Minibinder mutations against a Clostridioides PRD domain-containing protein

The starting design is a 63-residue helical minibinder that rests its second and third helices against a mostly helical surface of a PRD domain-containing protein from Clostridioides. Nothing here is measured: all structures and effects on binding are computed predictions.

Target sequence: MDTRIMMLYHTGMIDKSTKDYLIYVINQLEAKGFDKESDNMARMITHFAMAISRQQQGKVIDEMDSFLFEDIKNNENYEQAKNLWDEMNLKLSIEFNENEVRFMVLHLSTLIGDK

Starting design: NKLIEKLKKAAAKYLKKKGVSEESISSFLDFFKEIVEAVGDMTYEQAAKLLKKMIKFLLKQRQ

Here is the predicted structure of the unmutated complex.
Amino acid sequence: MDTRIMMLYHTGMIDKSTKDYLIYVINQLEAKGFDKESDNMARMITHFAMAISRQQQGKVIDEMDSFLFEDIKNNENYEQAKNLWDEMNLKLSIEFNENEVRFMVLHLSTLIGDK
Amino acid sequence: NKLIEKLKKAAAKYLKKKGVSEESISSFLDFFKEIVEAVGDMTYEQAAKLLKKMIKFLLKQRQ
Repeated sequence: MDTRIMMLYHTGMIDKSTKDYLIYVINQLEAKGFDKESDNMARMITHFAMAISRQQQGKVIDEMDSFLFEDIKNNENYEQAKNLWDEMNLKLSIEFNENEVRFMVLHLSTLIGDK
Repeated sequence: NKLIEKLKKAAAKYLKKKGVSEESISSFLDFFKEIVEAVGDMTYEQAAKLLKKMIKFLLKQRQ
């Protein structure tokens, strides 16, 4: 996991503050019992890294499909994923648009489903 | 994208010649694909440049 974040930093995909923050997040999630070496953790961190970069650059992505968002809201882990996002976002000084938050909640709900 | 797949094939062949395990190559190329997808608007030239930087980092770390 740390090698993945360092590769993103040294290739110029994320800045130092993003690198340091993502390392912090992984350690916090591991302390909560998440497997930091899981595939879903890796996918979540990569997406989160690019989402942070998009907010810093003022870029947007295509809006989430309404069918997908309805599926996410019906996921049994949806409320836990929202709470986890709110906790993670407390330390971040970047405002995320609603669409980016939806994708983050999707990744977090999937991660929670790994147990 | 057909062009991205050609990049991945060439990188896999090169890394194999450098002694990188098939498992490590597979994980590395999956990571490359994840980055390209997460960015969403990466051109072929941008993807090739990123891949070259990633390969350089991977091989330097193994020294």

On binder helix 2, Phe28, Phe31 and Ile35 cover a patch formed by target Arg4, Met7 and Leu8, and Glu34 forms a salt bridge with that arginine. Ala38 and Val39 lie against target Met50, while Asp41, in the following loop, pairs with target Lys59. On helix 3, Leu50, Lys53, Met54 and Phe57 meet the target between its Met6 and Met13.

Each mutant is made from, and compared with, the best design so far, called the parent. Residues belong to the binder unless marked as the target's.

1. Methionine in place of Phe31, with threonine in place of Lys53, is predicted to bind more loosely than the parent. Met31 keeps the ring's contacts with target Arg4 and Met7 but loses target Leu8, while Thr53 still meets target Thr11. Reduced hydrophobic packing at 31 is a plausible cause, although the two mutations are not separated.

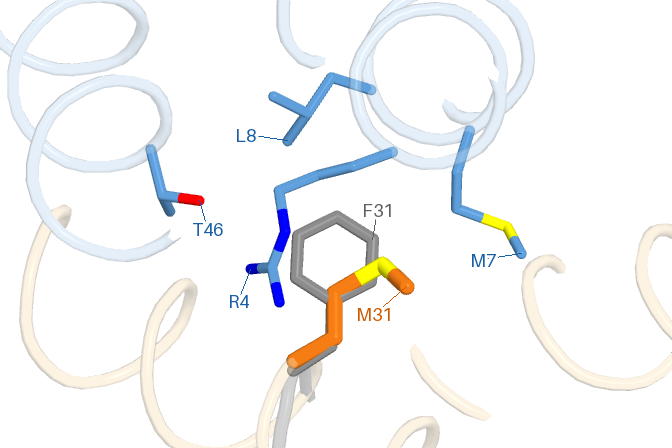
Methionine (new, orange) in place of Phe31 (old, gray), with target Arg4, Met7 and Leu8 (blue). These views use one predicted model apiece and draw its polar contacts as dashes; only those that persist from model to model count as bonds in the text.

2. Taken alone, threonine in place of Phe57 is expected to bind about as tightly as the parent. The smaller side chain keeps target Met7 and His10 but gives up target Met6, and Phe28 loses touch with target Met7. Those lost contacts appear dispensable here. The parent stays.

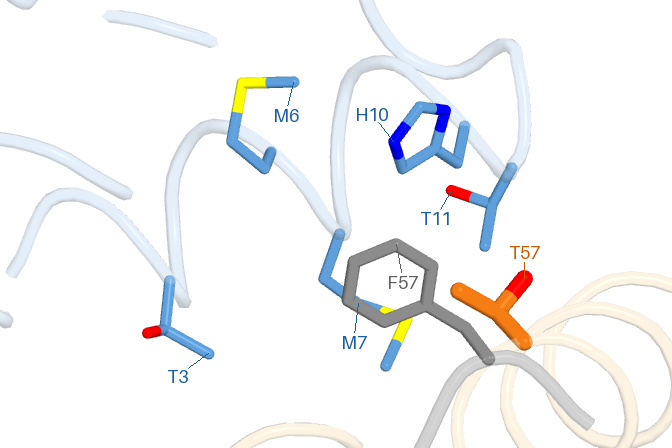
Threonine in place of Phe57, with target Met6, Met7 and His10.

3. With asparagine in place of Lys53 and leucine in place of Gln61, predicted binding is maintained. Asn53 rests on target Thr11 as the lysine does, and position 61 only grazes target Thr3 with either side chain. Neither mutation is kept.

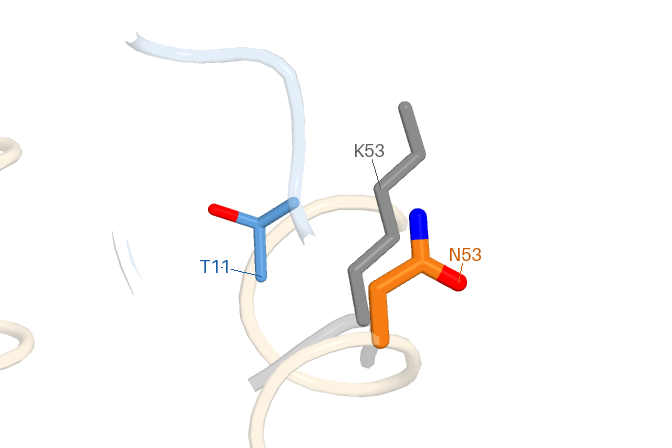
Asparagine in place of Lys53, beside target Thr11.

4. If serine is put in place of Lys53, binding is predicted to stay flat, and the parent remains. Even this short side chain reaches target Thr11, suggesting that lysine's length and charge contribute little.

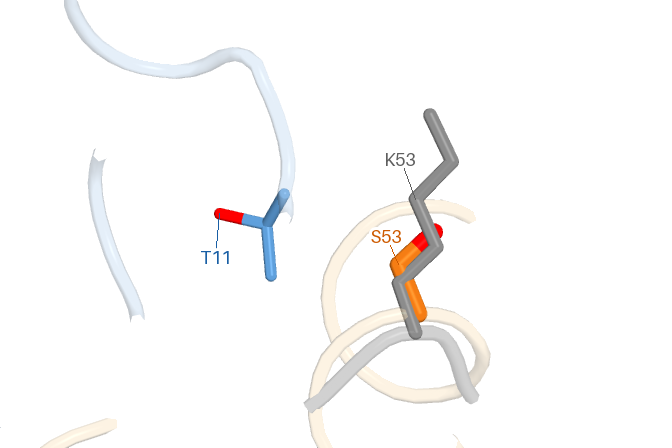
Serine in place of Lys53, beside target Thr11.

5. Tryptophan in place of Phe31, with isoleucine in place of Leu50, gives a looser predicted complex. Trp31 retains the phenylalanine's contacts and adds a hydrogen bond to target Thr46, but Ile50 loses target Thr11. Glu34 switches its salt bridge from target Arg4 to target Arg43, and Ile35 gains target Met13. Either the larger ring or the branched Ile50 could be disturbing the fit.

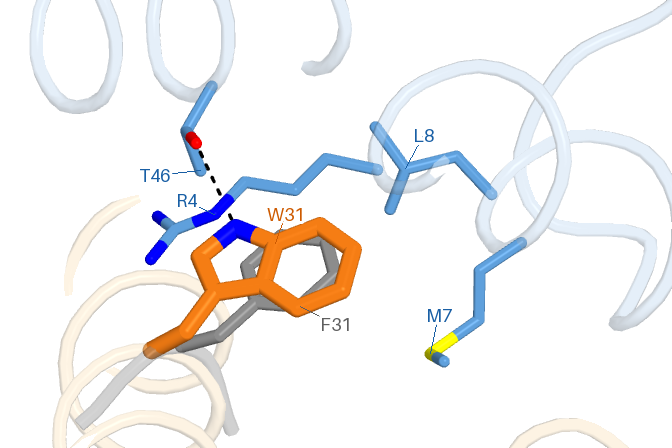
Tryptophan in place of Phe31, with target Arg4, Met7, Leu8 and Thr46.

6. The mutant with arginine in place of Lys6 and tyrosine in place of Phe57 is expected to bind less tightly than the parent. Position 6, on helix 1, has no lasting target contact before or after, and both rings at 57 lie against target Met6, Met7 and His10. The contacts do not explain the decline.

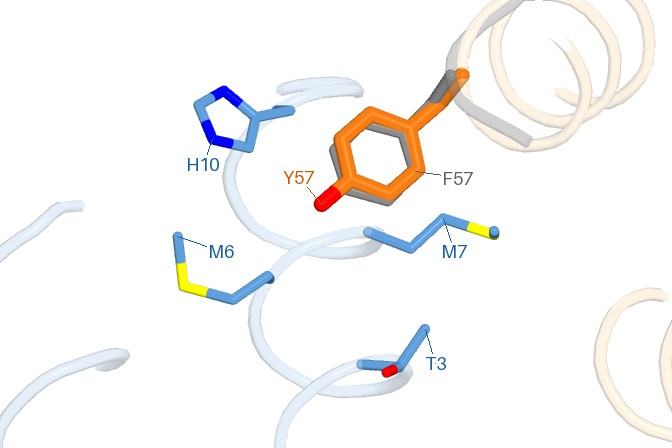
Tyrosine in place of Phe57, with target Met6, Met7 and His10.

7. With threonine in place of Ile35 and methionine in place of Val39, modelled binding is maintained. Thr35 only skims target Leu8 and nearby residues, whereas Met39 keeps target Met50 and adds a backbone hydrogen bond to target Arg54. Glu34 also pairs with target Arg43, and Met42 reaches target Met13. Gains and losses may cancel, and the parent stays.

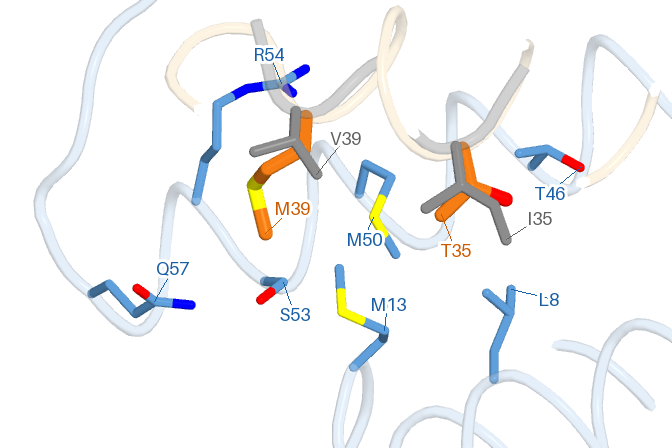
Threonine in place of Ile35 and methionine in place of Val39, with target Leu8, Met13, Met50 and Arg54.

8. If alanine is put in place of Val39 and methionine in place of Arg62, predicted binding goes up greatly. Ala39 trades packing against target Met50 for a backbone hydrogen bond to target Arg54, while position 62 has no stable contact either way. A small side chain may let the end of helix 2 settle better, since the Met39 mutant makes the same bond without a net gain. An indirect effect of Met62 cannot be excluded. This mutant becomes the parent.

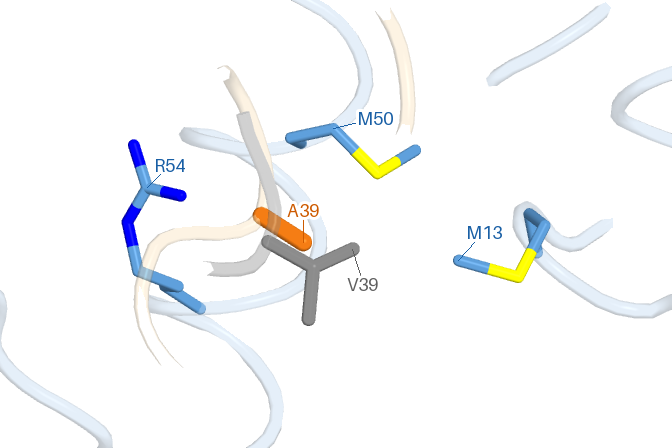
Alanine in place of Val39, with target Met13, Met50 and Arg54.

9. Leucine in place of Phe28, glutamine in place of Lys33 and tyrosine in place of Phe57 together give tighter predicted binding. Leu28 keeps target Met7, position 33 stays off the interface, and Tyr57 holds target Met7 and His10 but loses target Met6. No new contact accounts for the gain, and Tyr57 also appears in mutant 6, which fares worse. All three mutations carry forward.

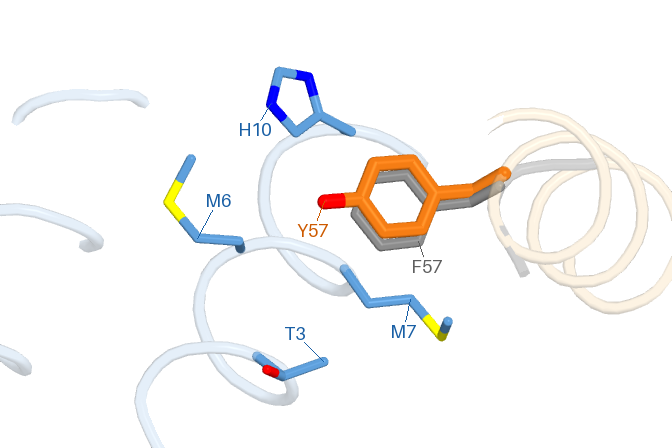
Tyrosine in place of Phe57, with target Met6, Met7 and His10.

10. Taken alone, valine in place of Ile35 is expected to bind about as tightly as the parent. Valine is one carbon shorter but still hydrophobic and still against target Leu8, which seems sufficient. The parent keeps Ile35.

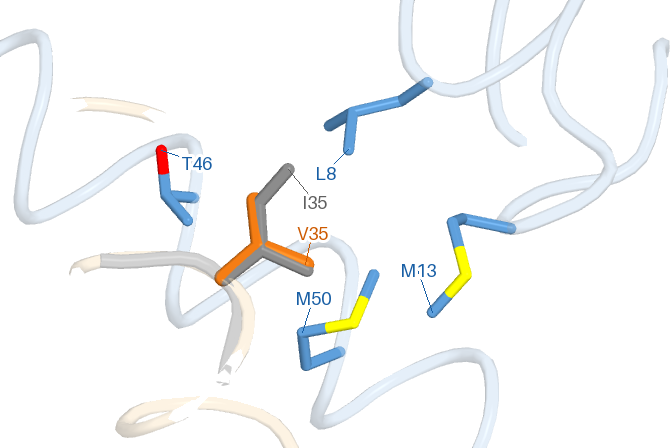
Valine in place of Ile35, with target Leu8, Met13, Thr46 and Met50.

11. With isoleucine in place of Phe31, serine in place of Ala39 and valine in place of Met54, predicted binding is sharply reduced. Ser39 and Val54 preserve their predecessors' contacts, but Ile31 misses target Leu8. Leu28 also loses target Met7, Leu50 loses target Thr11, and the Asp41 salt bridge breaks. Smaller side chains in the hydrophobic center may loosen the surrounding interface.

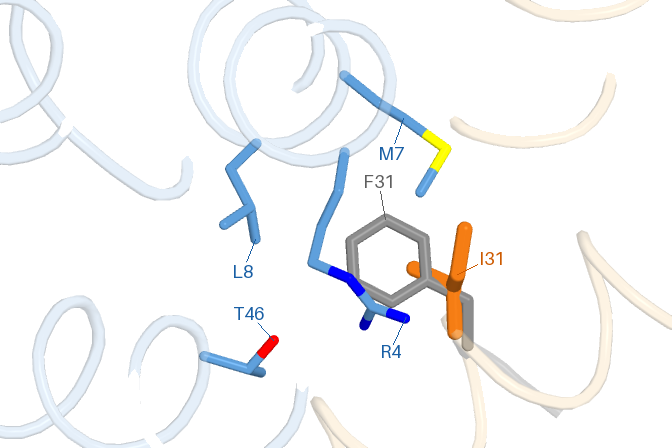
Isoleucine in place of Phe31, with target Arg4, Met7 and Leu8.

12. If isoleucine is put in place of Phe31, glutamine in place of Asp41 and lysine in place of Tyr57, predicted binding falls steeply. The binder sits differently, with Ile31 exchanging target Arg4 for target Thr46. Neutral Gln41 loses the link to target Lys59. Lys57 leaves target Met7 and His10 to lie against target Thr11 and hydrogen-bond to its backbone. No single mutation can be assigned the loss.

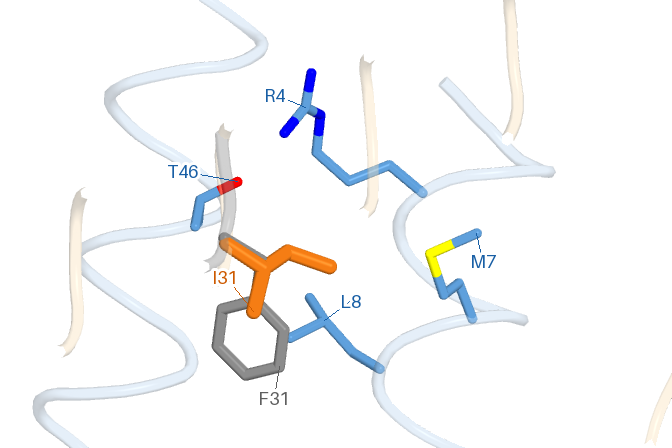
Isoleucine in place of Phe31, with the old binder laid onto the new pose, near target Arg4, Met7, Leu8 and Thr46.

13. Leucine in place of Phe31 is predicted to bind far more loosely than the parent. Leu31 touches target Arg4 and Met7 but no longer target Leu8. This mutant isolates position 31 and suggests that hydrophobicity alone is insufficient: the flat phenyl ring seems to fit this patch in a way that leucine does not.

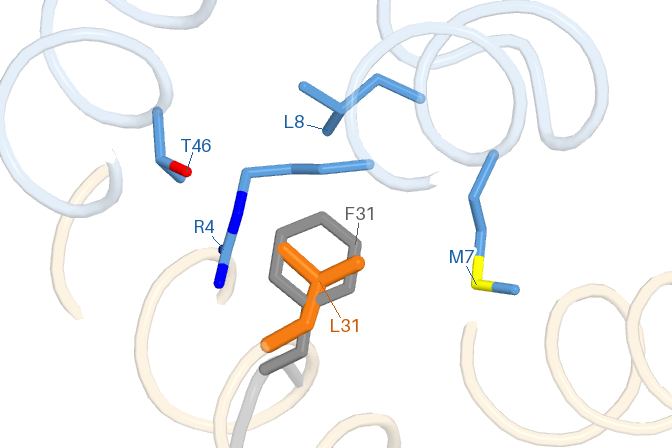
Leucine in place of Phe31, with target Arg4, Met7 and Leu8.

14. The mutant with valine in place of Ala39 and glycine in place of Leu50 is expected to bind less tightly. Val39 regains target Met50 but loses the backbone bond to target Arg54. Gly50 gives up target Thr11 and only brushes target Met13, which Ile35 and Met54 now contact, and the Asp41 salt bridge disappears. Both mutations could contribute, since glycine also tends to destabilize helices.

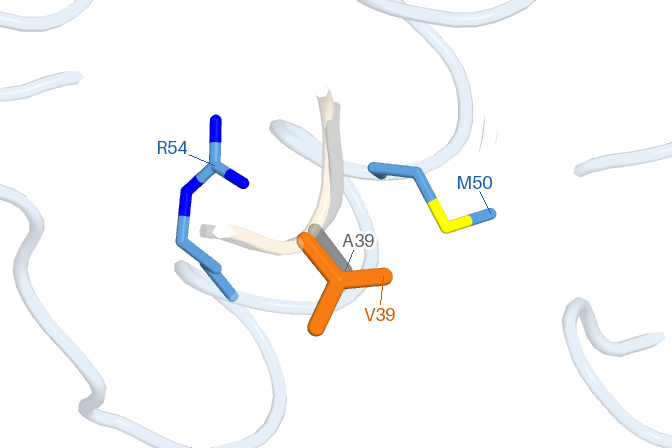
Valine in place of Ala39, with target Met50 and Arg54.

15. With glutamine in place of both Phe31 and Ala38, and phenylalanine in place of Tyr57, modelled binding is greatly reduced. Gln31 hydrogen-bonds to the backbone of target Arg4 but abandons target Met7 and Leu8. Gln38 bonds to target His47, while positions 38 and 39 lose their backbone bonds to target Arg54. Phe57 regains target Met6. The new polar contacts apparently cannot replace the lost packing and backbone bonds.

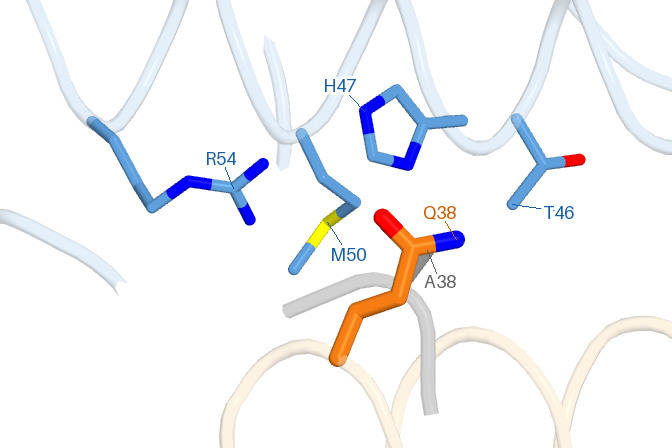
Glutamine in place of Ala38, with target Thr46, His47, Met50 and Arg54.

16. If tyrosine is put in place of Phe31 and threonine in place of both Ala39 and Asp41, predicted binding drops sharply. Tyr31 keeps the ring's contacts and adds a hydrogen bond to the backbone of target Arg4. Thr39 retains the bond to target Arg54, but Thr41 cannot form the salt bridge to target Lys59. A hydroxyl in a hydrophobic patch or branching at 39 might be costly, but the contacts leave the cause open.

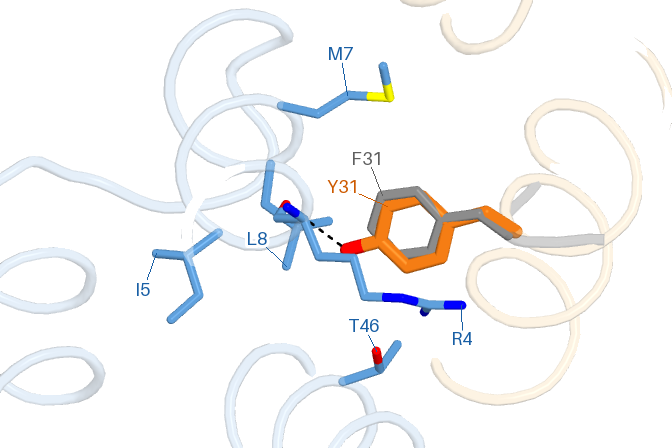
Tyrosine in place of Phe31, with target Arg4, Met7 and Leu8.

17. Taken alone, leucine in place of Glu34 is expected to bind more tightly than the parent. The salt bridge to target Arg4 gives way to packing against target Ala42 and Thr46. Ser27 now makes a backbone hydrogen bond to that arginine, and Ala38 gains target His47. Covering these small side chains is probably worth more than the ion pair. This mutant becomes the parent.

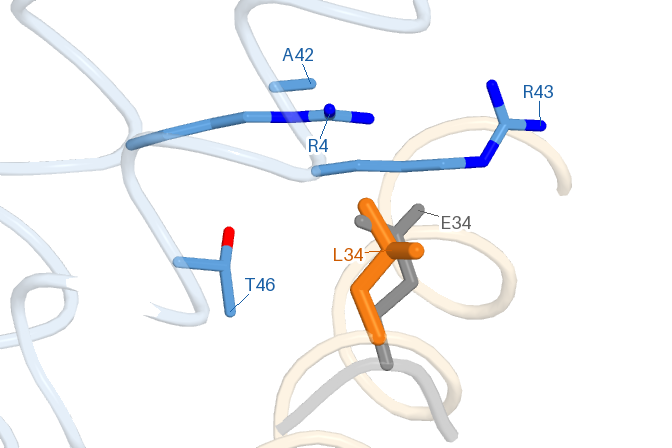
Leucine in place of Glu34, with target Arg4, Ala42 and Thr46.

18. With methionine in place of Asp30, lysine in place of Ile35 and asparagine in place of Asp41, predicted binding is far weaker. In the parent, Asp30 and Asp41 only graze the target, while Ile35 lies against target Leu8 and Thr46. The mutant cannot be placed reliably, so its contacts are unknown. A charge at the hydrophobic position 35 is a plausible but unproven cause.

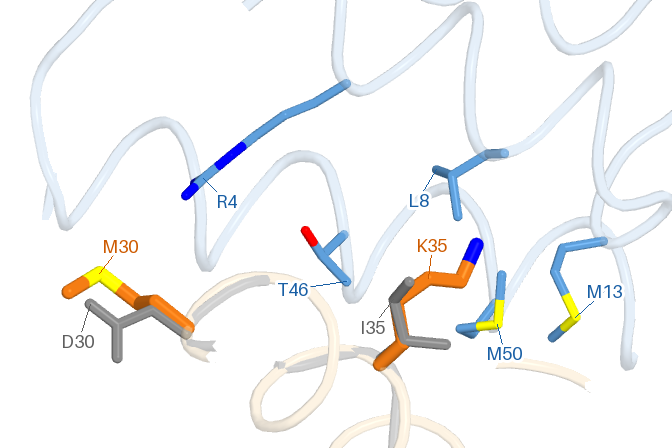
Lysine in place of Ile35 and methionine in place of Asp30, laid onto the parent's pose, near target Arg4, Leu8 and Thr46.

The best design overall is mutant 17, which differs from the start by Leu28, Gln33, Leu34, Ala39, Tyr57 and Met62. It is predicted to bind far better than the starting design, and its interface is modelled with confidence.

Final design: NKLIEKLKKAAAKYLKKKGVSEESISSLLDFFQLIVEAAGDMTYEQAAKLLKKMIKYLLKQMQ

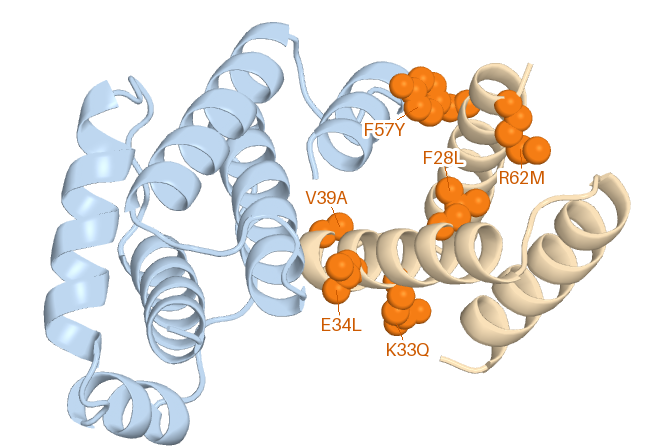
The final complex, with the target pale blue, the binder pale orange and side chains that differ from the start as orange spheres.

The predictions favor a hydrophobic face on helix 2, centered on phenylalanine at 31 against target Arg4, Met7 and Leu8. Beside it they favor leucine at 34 over target Ala42 and Thr46, and isoleucine or valine at 35. Alanine appears to suit 38 and 39, where the backbone bonds to target Arg54, although neither position is changed alone. Leu28, Leu50 and Met54 complete the nonpolar cover of target Met7, Thr11 and Met13, while 53 and 57 tolerate small polar side chains. The clearest thing to avoid is replacing Phe31, since every mutant that does so has weaker predicted binding, even with added hydrogen bonds. On the less direct evidence of combined mutations, the predictions also disfavor a charge at 35, a long polar side chain at 38 and glycine at 50.